The starting design is a 78-residue minibinder whose two helices lie against an AsnC family transcriptional regulatory protein from Archaeoglobales.

Target: MIDEKNLKILEAIAKGLSLEEIAEYAGVSKKTAYNRIKMLEDMGIVKKVKRTWEIDYKKAECDTIGILLLGVHNDYEGLKKITERLAKFDFVEKIYKLVGSNYNLLVVVRYKNLKELVSEGEKFLEWLQRSGIKIDSMAQFVGETVKDSRRTILL

Starting design: SEELREQERDNRELLASAERDLRDLEEALPSARRLREKLERSQAGYSENAAAFYAAVEGLIERKIEATEAVIRRLRAQ

This is the structural model for those sequences.
Amino acid sequence: MIDEKNLKILEAIAKGLSLEEIAEYAGVSKKTAYNRIKMLEDMGIVKKVKRTWEIDYKKAECDTIGILLLGVHNDYEGLKKITERLAKFDFVEKIYKLVGSNYNLLVVVRYKNLKELVSEGEKFLEWLQRSGIKIDSMAQFVGETVKDSRRTILL
Amino acid sequence: SEELREQERDNRELLASAERDLRDLEEALPSARRLREKLERSQAGYSENAAAFYAAVEGLIERKIEATEAVIRRLRAQ
């Protein structure tokens, strides 16, 4: 469980701030910051290292993503229709058209929580059923980010 | 003391947050289950894979409920 104050504490830890600085950054007393950090340690979200902490981003659930792979039947209008619908969802971060397999769409999503994942997933599947678009294959995943960087040409 | 009052208030905030998370998870679980069951009955070509995904999501929700309940028990014991 990560509330707004714990998010600020984690951000301050990532910046390498001292306990006093963490407390100031999160808007809490030094004792409150200490107690919350201790709870985060008990949960395994942070680990104390050389008088500071490191964050286990996986256990903090800060880098969990959803991935949807679709093999949309060879139908230009169907592919256009599904991509336009997917692009309207706030939780859809990226849509890639693919070549090289029976899958021709890759969709990257990020949900606020598992409740949103279920409710928005149902809305999409209901829309998909009504659309009449033929889906030859589908695969869905929940994953973690291992690396998130953008290759840049600029120096 | 002032320190004890602040600690108690902070503990109540964390508890309220954990309780909201638990309610959301408890609401999501039967919804995921119903969706999986609907997909298991569906003739759509993608329905088997989608049903398997929501079965996995049910398991994730169940584990998260257990973890959240443990947090709530810890906070209430303080």
């Amino acid at each position: 469980m990560i509330d707004e104050k714990n998010l600020k504490i984690l951000e301050a830890i990532a910046k390498g701030l001292s306990l006093e600085e963490i407390a100031e950054y999160a808007g809490v007393s030094k004792k409150t910051a200490y107690n919350r950090i201790k709870m985060l340690e008990d949960m395994g979200i942070v680990k104390k290292v050389k008088r500071t902490w490191e964050i286990d981003y996986k256990k903090a659930e800060c880098d969990t993503i959803g991935i949807l792979l679709l093999g949309v039947h060879n139908d230009y209008e169907g592919l256009k229709k599904i991509t336009e619908r997917l692009a309207k969802f706030d939780f859809v971060e990226k849509i890639y058209k693919l070549v090289g397999s029976n899958y021709n769409l890759l969709v990257v999503v990020r949900y606020k929580n598992l409740k949103e994942l279920v409710s928005e997933g149902e809305k999409f599947l209901e829309w998909l059923q009504r659309s009449g678009i033929k889906i030859d294959s589908m695969a869905q995943f929940v994953g973690e980010t291992v690396k998130d960087s953008r290759r840049t040409i600029l120096l | 003391s002032e320190e004890l009052r602040e600690q108690e208030r902070d503990n109540r905030e964390l508890l309220a947050s954990a309780e909201r998370d638990l309610r959301d998870l408890e609401e999501a679980l039967p919804s995921a289950r119903r969706l999986r069951e609907k997909l298991e009955r569906s003739q759509a070509g993608y329905s088997e894979n989608a049903a398997a995904f929501y079965a996995a999501v049910e398991g994730l929700i169940e584990r998260k409920i257990e973890a959240t309940e443990a947090v709530i028990r810890r906070l209430r014991a303080q």

The middle of the binder covers a target helix running through L114, V118 and L125, along with the strand from M138 to V142. Binder residues L39, Y46, F53, Y54, V57 and I61 make largely hydrophobic contacts there, flanked by salt bridges to target K115 and E126. The binder's ends reach the target's N-terminal region, around M1 and R36.

All structures and outcomes here come from a structure prediction model, with no binding measured. Each round mutates the running best, and its mutations are kept only if the design ranks better.

## Round 1: L39S

L39, in the binder's first helix, rests against target L125. With serine in its place, predicted binding is reduced. The model no longer places the binder with confidence, probably because a small polar side chain cannot cover the target's leucine.

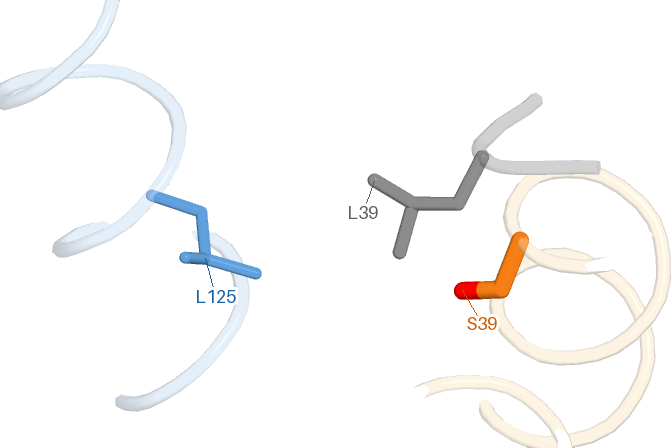
L39S, with the old side chain in gray, the new one in orange and target L125 in blue. Dashes in these pictures mark polar contacts in a single prediction; the description keeps to bonds found in a majority of the models.

## Round 2: I61F

Phenylalanine replaces I61, which meets target L114 from the second helix. The design ranks worse. The ring reaches both L114 and V118, and binder L60 picks up target V142, but binder E27 loses its salt bridge to K115 and binder D10 loses T32 and R36. The extra bulk may shift the binder at the expense of contacts elsewhere.

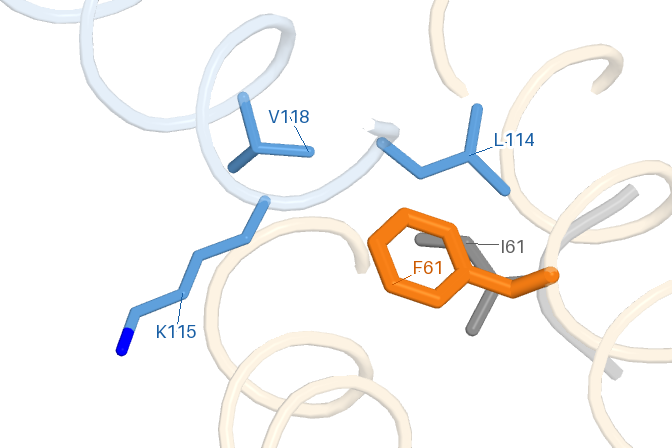
I61F beside target L114, K115 and V118.

## Round 3: A18L, S31A and K64P

A18 touches target M1, S31 grazes target V118, and K64 forms a salt bridge with target E61. Mutated together, they leave a design far less likely to bind, by the model, and without a reliable placement. Proline inside the second helix is the natural suspect, since it breaks backbone hydrogen bonding and removes the charge, but its effect is not isolated.

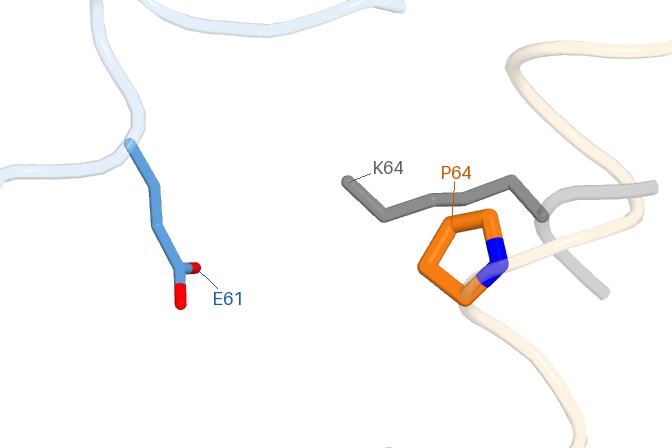
K64P and target E61.

## Round 4: A50L, F53W and L60I

All three positions lie on the second helix. F53 sits among target L117, Q140, F141 and V142, while A50 brushes M138 and Q140, and L60 brushes L114 and V142. The combination reduces predicted binding.

L50 now meets target L125 and M138, and I60 meets Y111 and L114. W53 keeps Q140 but trades its other partners for G66, I67 and V109, and binder Y46 loses L125. The larger side chains may crowd the core, though no single mutation can be blamed.

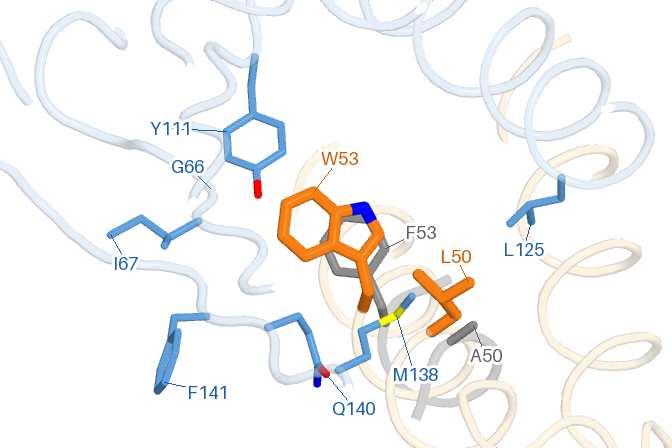
F53W and A50L among target G66, I67, Y111, L125, M138, Q140 and F141.

## Round 5: A50K

A50, in light contact with target M138 and Q140, now becomes lysine. This design ranks far worse, and no dependable pose emerges. A long, charged side chain probably has neither room nor enough water so close to the hydrophobic core.

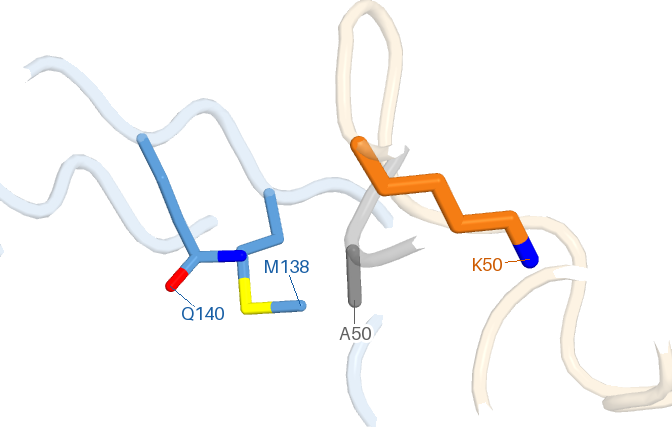
A50K next to target M138 and Q140.

## Round 6: D21Q

D21, on the first helix, only skims target M1. Swapping it for neutral glutamine leaves predicted binding essentially unchanged. Q21 has no lasting target contact, and binder N49 loses its packing against M138. The charge at position 21 seems to matter little.

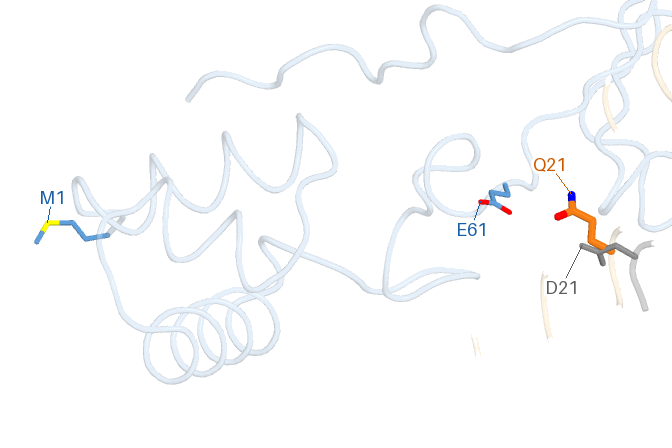
D21Q with target M1 and E61.

## Round 7: D24Q, L25F and F53E

D24 pairs with target K115, L25 leans on L114, and F53 spans L117 and the strand from Q140 to V142. Predicted binding is sharply reduced, and the model cannot settle on a complex. Losing a salt bridge and putting a charge in a hydrophobic site are both plausible causes, and the bulkier F25 may contribute.

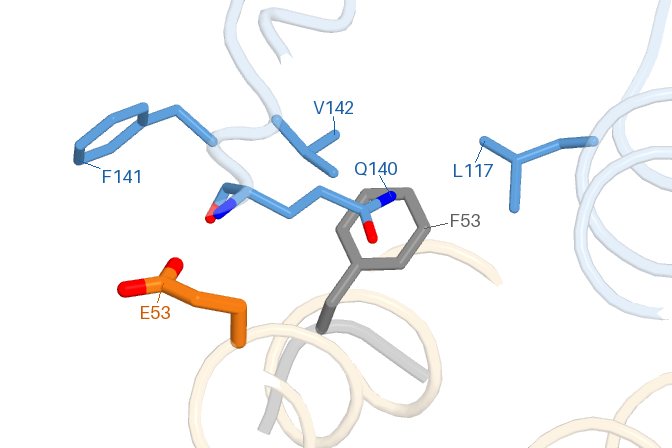
F53E facing target L117, Q140, F141 and V142.

## Round 8: F53S

Here F53 alone changes, putting serine at the site formed by target L117 and Q140 to V142. By the model, the result is less likely to bind. Its placement becomes uncertain, suggesting that the phenyl ring helps anchor the binder between the target's helix and strand.

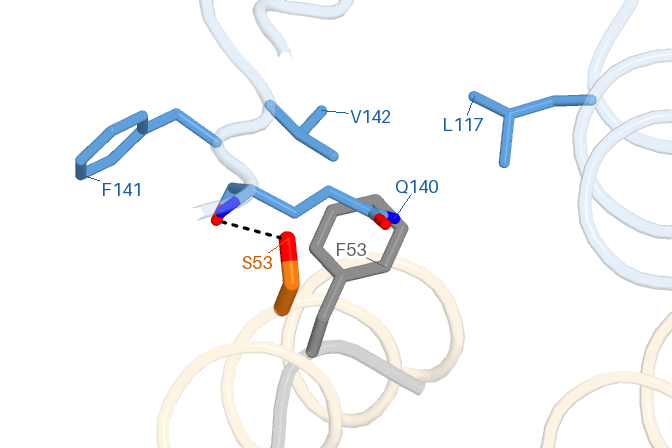
F53S facing target L117, Q140, F141 and V142.

## Round 9: E13D

E13, on the first helix, forms salt bridges with target K5 and R36. With the shorter aspartate, the design ranks about the same. Both bridges disappear, while binder L60 gains V142 and binder N49 stops nestling against M138. These charge pairs appear dispensable, and the starting design remains the running best.

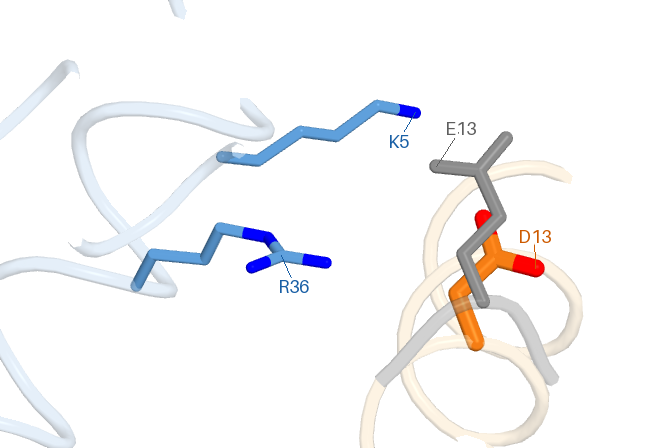
E13D with target K5 and R36.

## Round 10: Y46W

Y46, near the start of the second helix, lies against target L125, L128, I135 and M138. Tryptophan improves predicted binding, and this design becomes the running best.

W46 keeps all those partners and adds Q129, although packing is lost between binder D10 and T32 and between binder N49 and M138. The broader indole ring probably covers this hydrophobic patch more fully than tyrosine does.

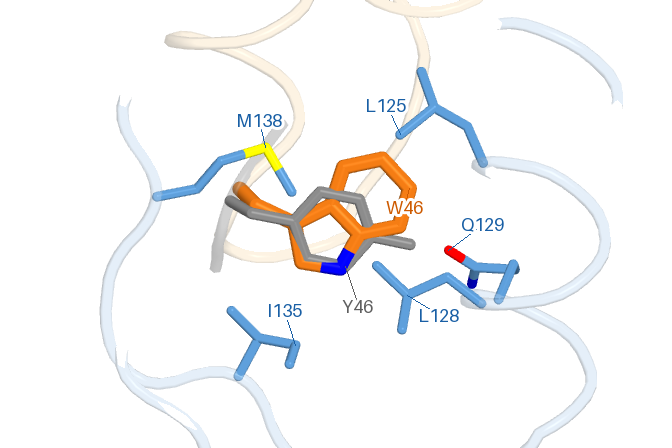
Y46W among target L125, L128, Q129, I135 and M138.

## Round 11: S31A, A44V and I65M

S31 grazes target V118, A44 in the binder's loop just reaches target Q129, and I65 on the second helix has no regular partner on the target. The triple mutant ranks better, so all three mutations join the running best.

V44 now sits firmly against Q129, while A31 still only grazes V118 and M65 makes no consistent contact. Valine may extend the patch around binder W46, and alanine and methionine both suit helices, but the credit cannot be divided.

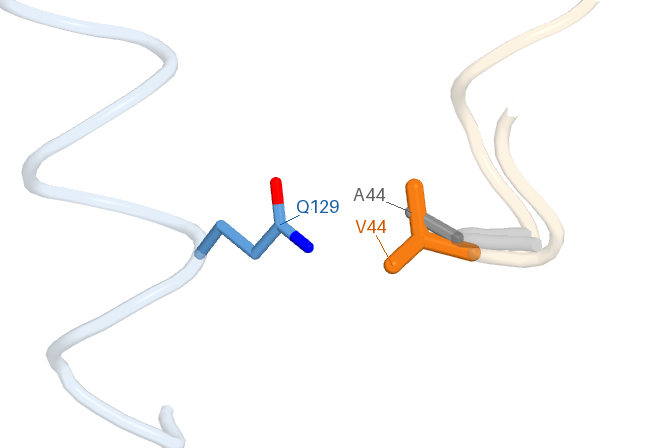
A44V beside target Q129.

## Round 12: W46M

Methionine replaces W46, which covers target L125, L128, Q129, I135 and M138. The model finds this design far less likely to bind.

M46 keeps L128, I135 and M138 and makes a backbone hydrogen bond with M138, but lets go of L125 and Q129. Binder N49 loses its own hydrogen bond to M138. Farther away, binder E3 pairs with target K31, and binder E13 nears the like-charged target D3. Since tyrosine and tryptophan both reach L125, a broad aromatic face seems to suit this patch better than a slim, flexible chain.

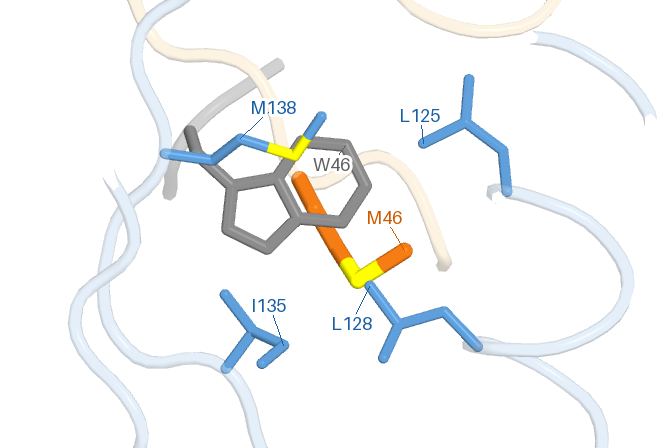
W46M with target L125, L128, I135 and M138, the old binder overlaid on the new pose.

## Round 13: K38R

K38, on the first helix, forms a salt bridge with target E126. Predicted binding holds about level with arginine, so lysine stays. R38 pairs with both E122 and E126, but salt bridges at an interface's edge compete with water, which may be why the addition counts for little.

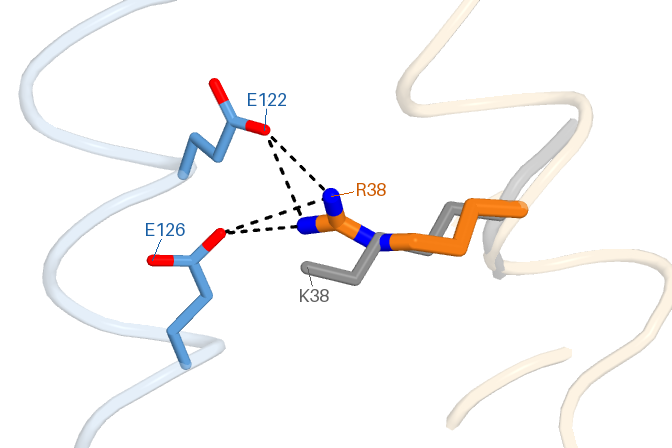
K38R with target E122 and E126, the old binder overlaid on the new pose.

## Round 14: N49V

N49, on the second helix, hydrogen bonds to the backbone of target M138. The valine variant ranks about the same and is not kept. V49 makes a nonpolar contact with M138 instead, apparently an even trade.

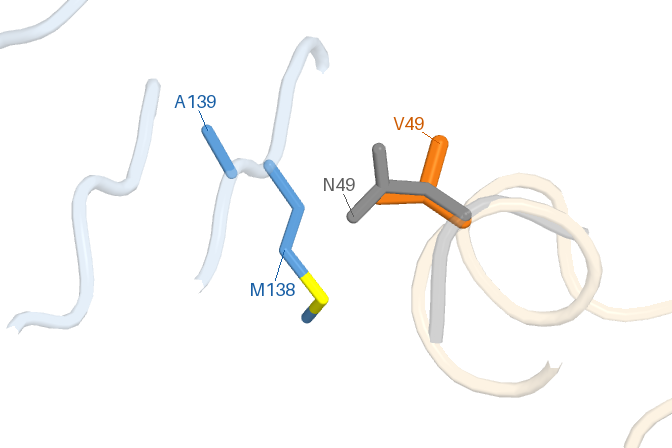
N49V with target M138 and A139, the old binder overlaid on the new pose.

## Round 15: Y54R

Y54 presses against target L125 from the second helix. With arginine there, predicted binding is greatly reduced, and the model offers no trustworthy pose. The mutation likely strips aromatic cover from L125 while bringing a charge into hydrophobic surroundings.

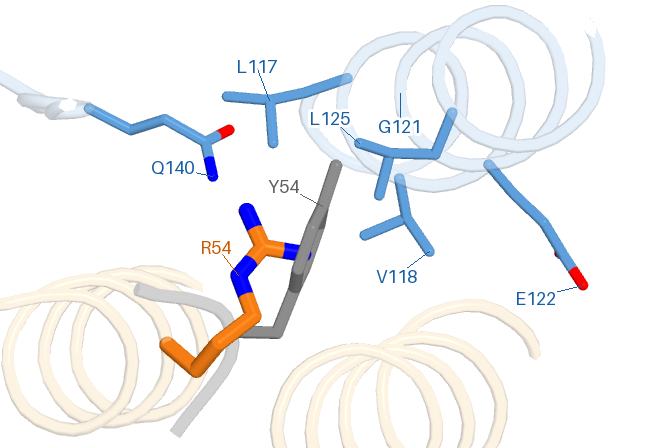
Y54R near target L117, V118, G121, E122, L125 and Q140.

## Round 16: E13Y

In the running best, E13 no longer has a persistent target contact. Tyrosine makes the design more likely to bind, by the model, and is carried forward. Y13 has no stable target partner either, and binder L25 loses its contact with L114, so the contacts do not explain the gain.

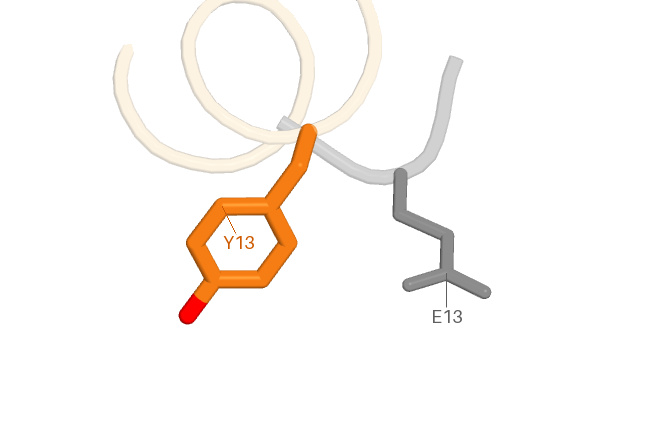
E13Y, with no target residue close enough to be drawn.

## Round 17: A28I

A28, on the first helix, tucks against target K115. With isoleucine, the design ranks far worse. I28 touches both L114 and K115, but binder D24 and E27 lose their salt bridges to K115. The branched side chain probably takes up the space that lets this lysine reach its acidic partners.

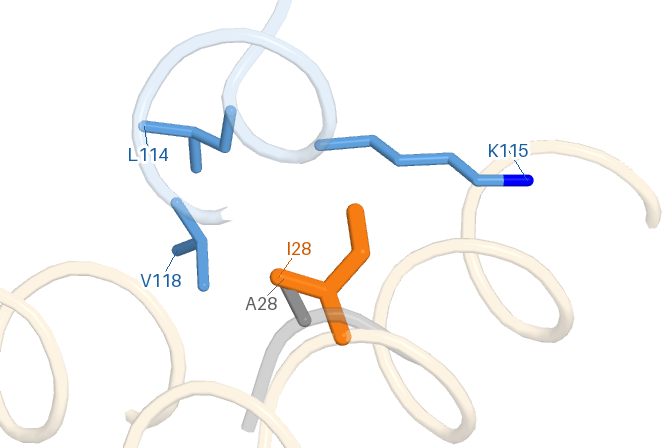
A28I beside target L114, K115 and V118.

## What this target wants

The overall best design comes from round 16. It carries E13Y, S31A, A44V, Y46W and I65M, ranks far better than the start, and has a confidently predicted interface.

Final design: SEELREQERDNRYLLASAERDLRDLEEALPAARRLREKLERSQVGWSENAAAFYAAVEGLIERKMEATEAVIRRLRAQ

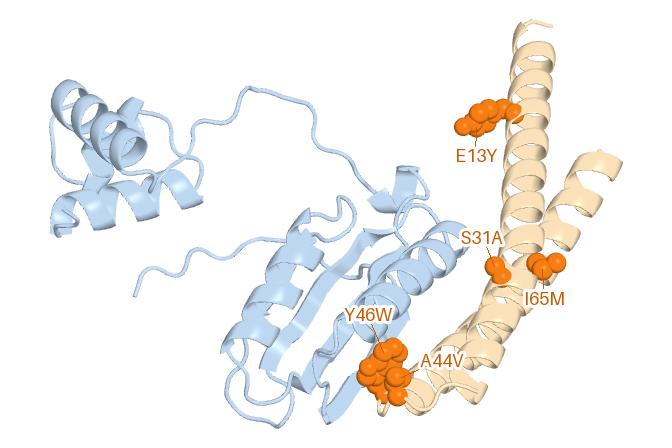
The final complex, with the target in pale blue, the binder in pale orange and the mutated side chains as orange spheres.

The predictions favor a hydrophobic face laid across the target's L114 to Q129 helix and M138 to V142 strand. The starting contacts with the target's N-terminal region are absent from the final interface. On the binder, position 46 favors a large aromatic, with tryptophan the best of those tried. F53 spans helix and strand, L39 and Y54 cover target L125, and aliphatic V57, L60 and I61 continue the surface toward target L114.

At the rim, the predictions favor acidic D24 and E27 around target K115, with a small alanine at 28 to leave it room. Binder positions 21, 38 and 49 tolerate the swaps tried. Y13 is favored for unclear reasons, and A31, V44 and M65 only as a group.

By the model, the things to avoid are serine at 39 or 53, positive charge at 50 or 54, losing the ring at 46, extra bulk at 28 or 61, and probably proline within the second helix.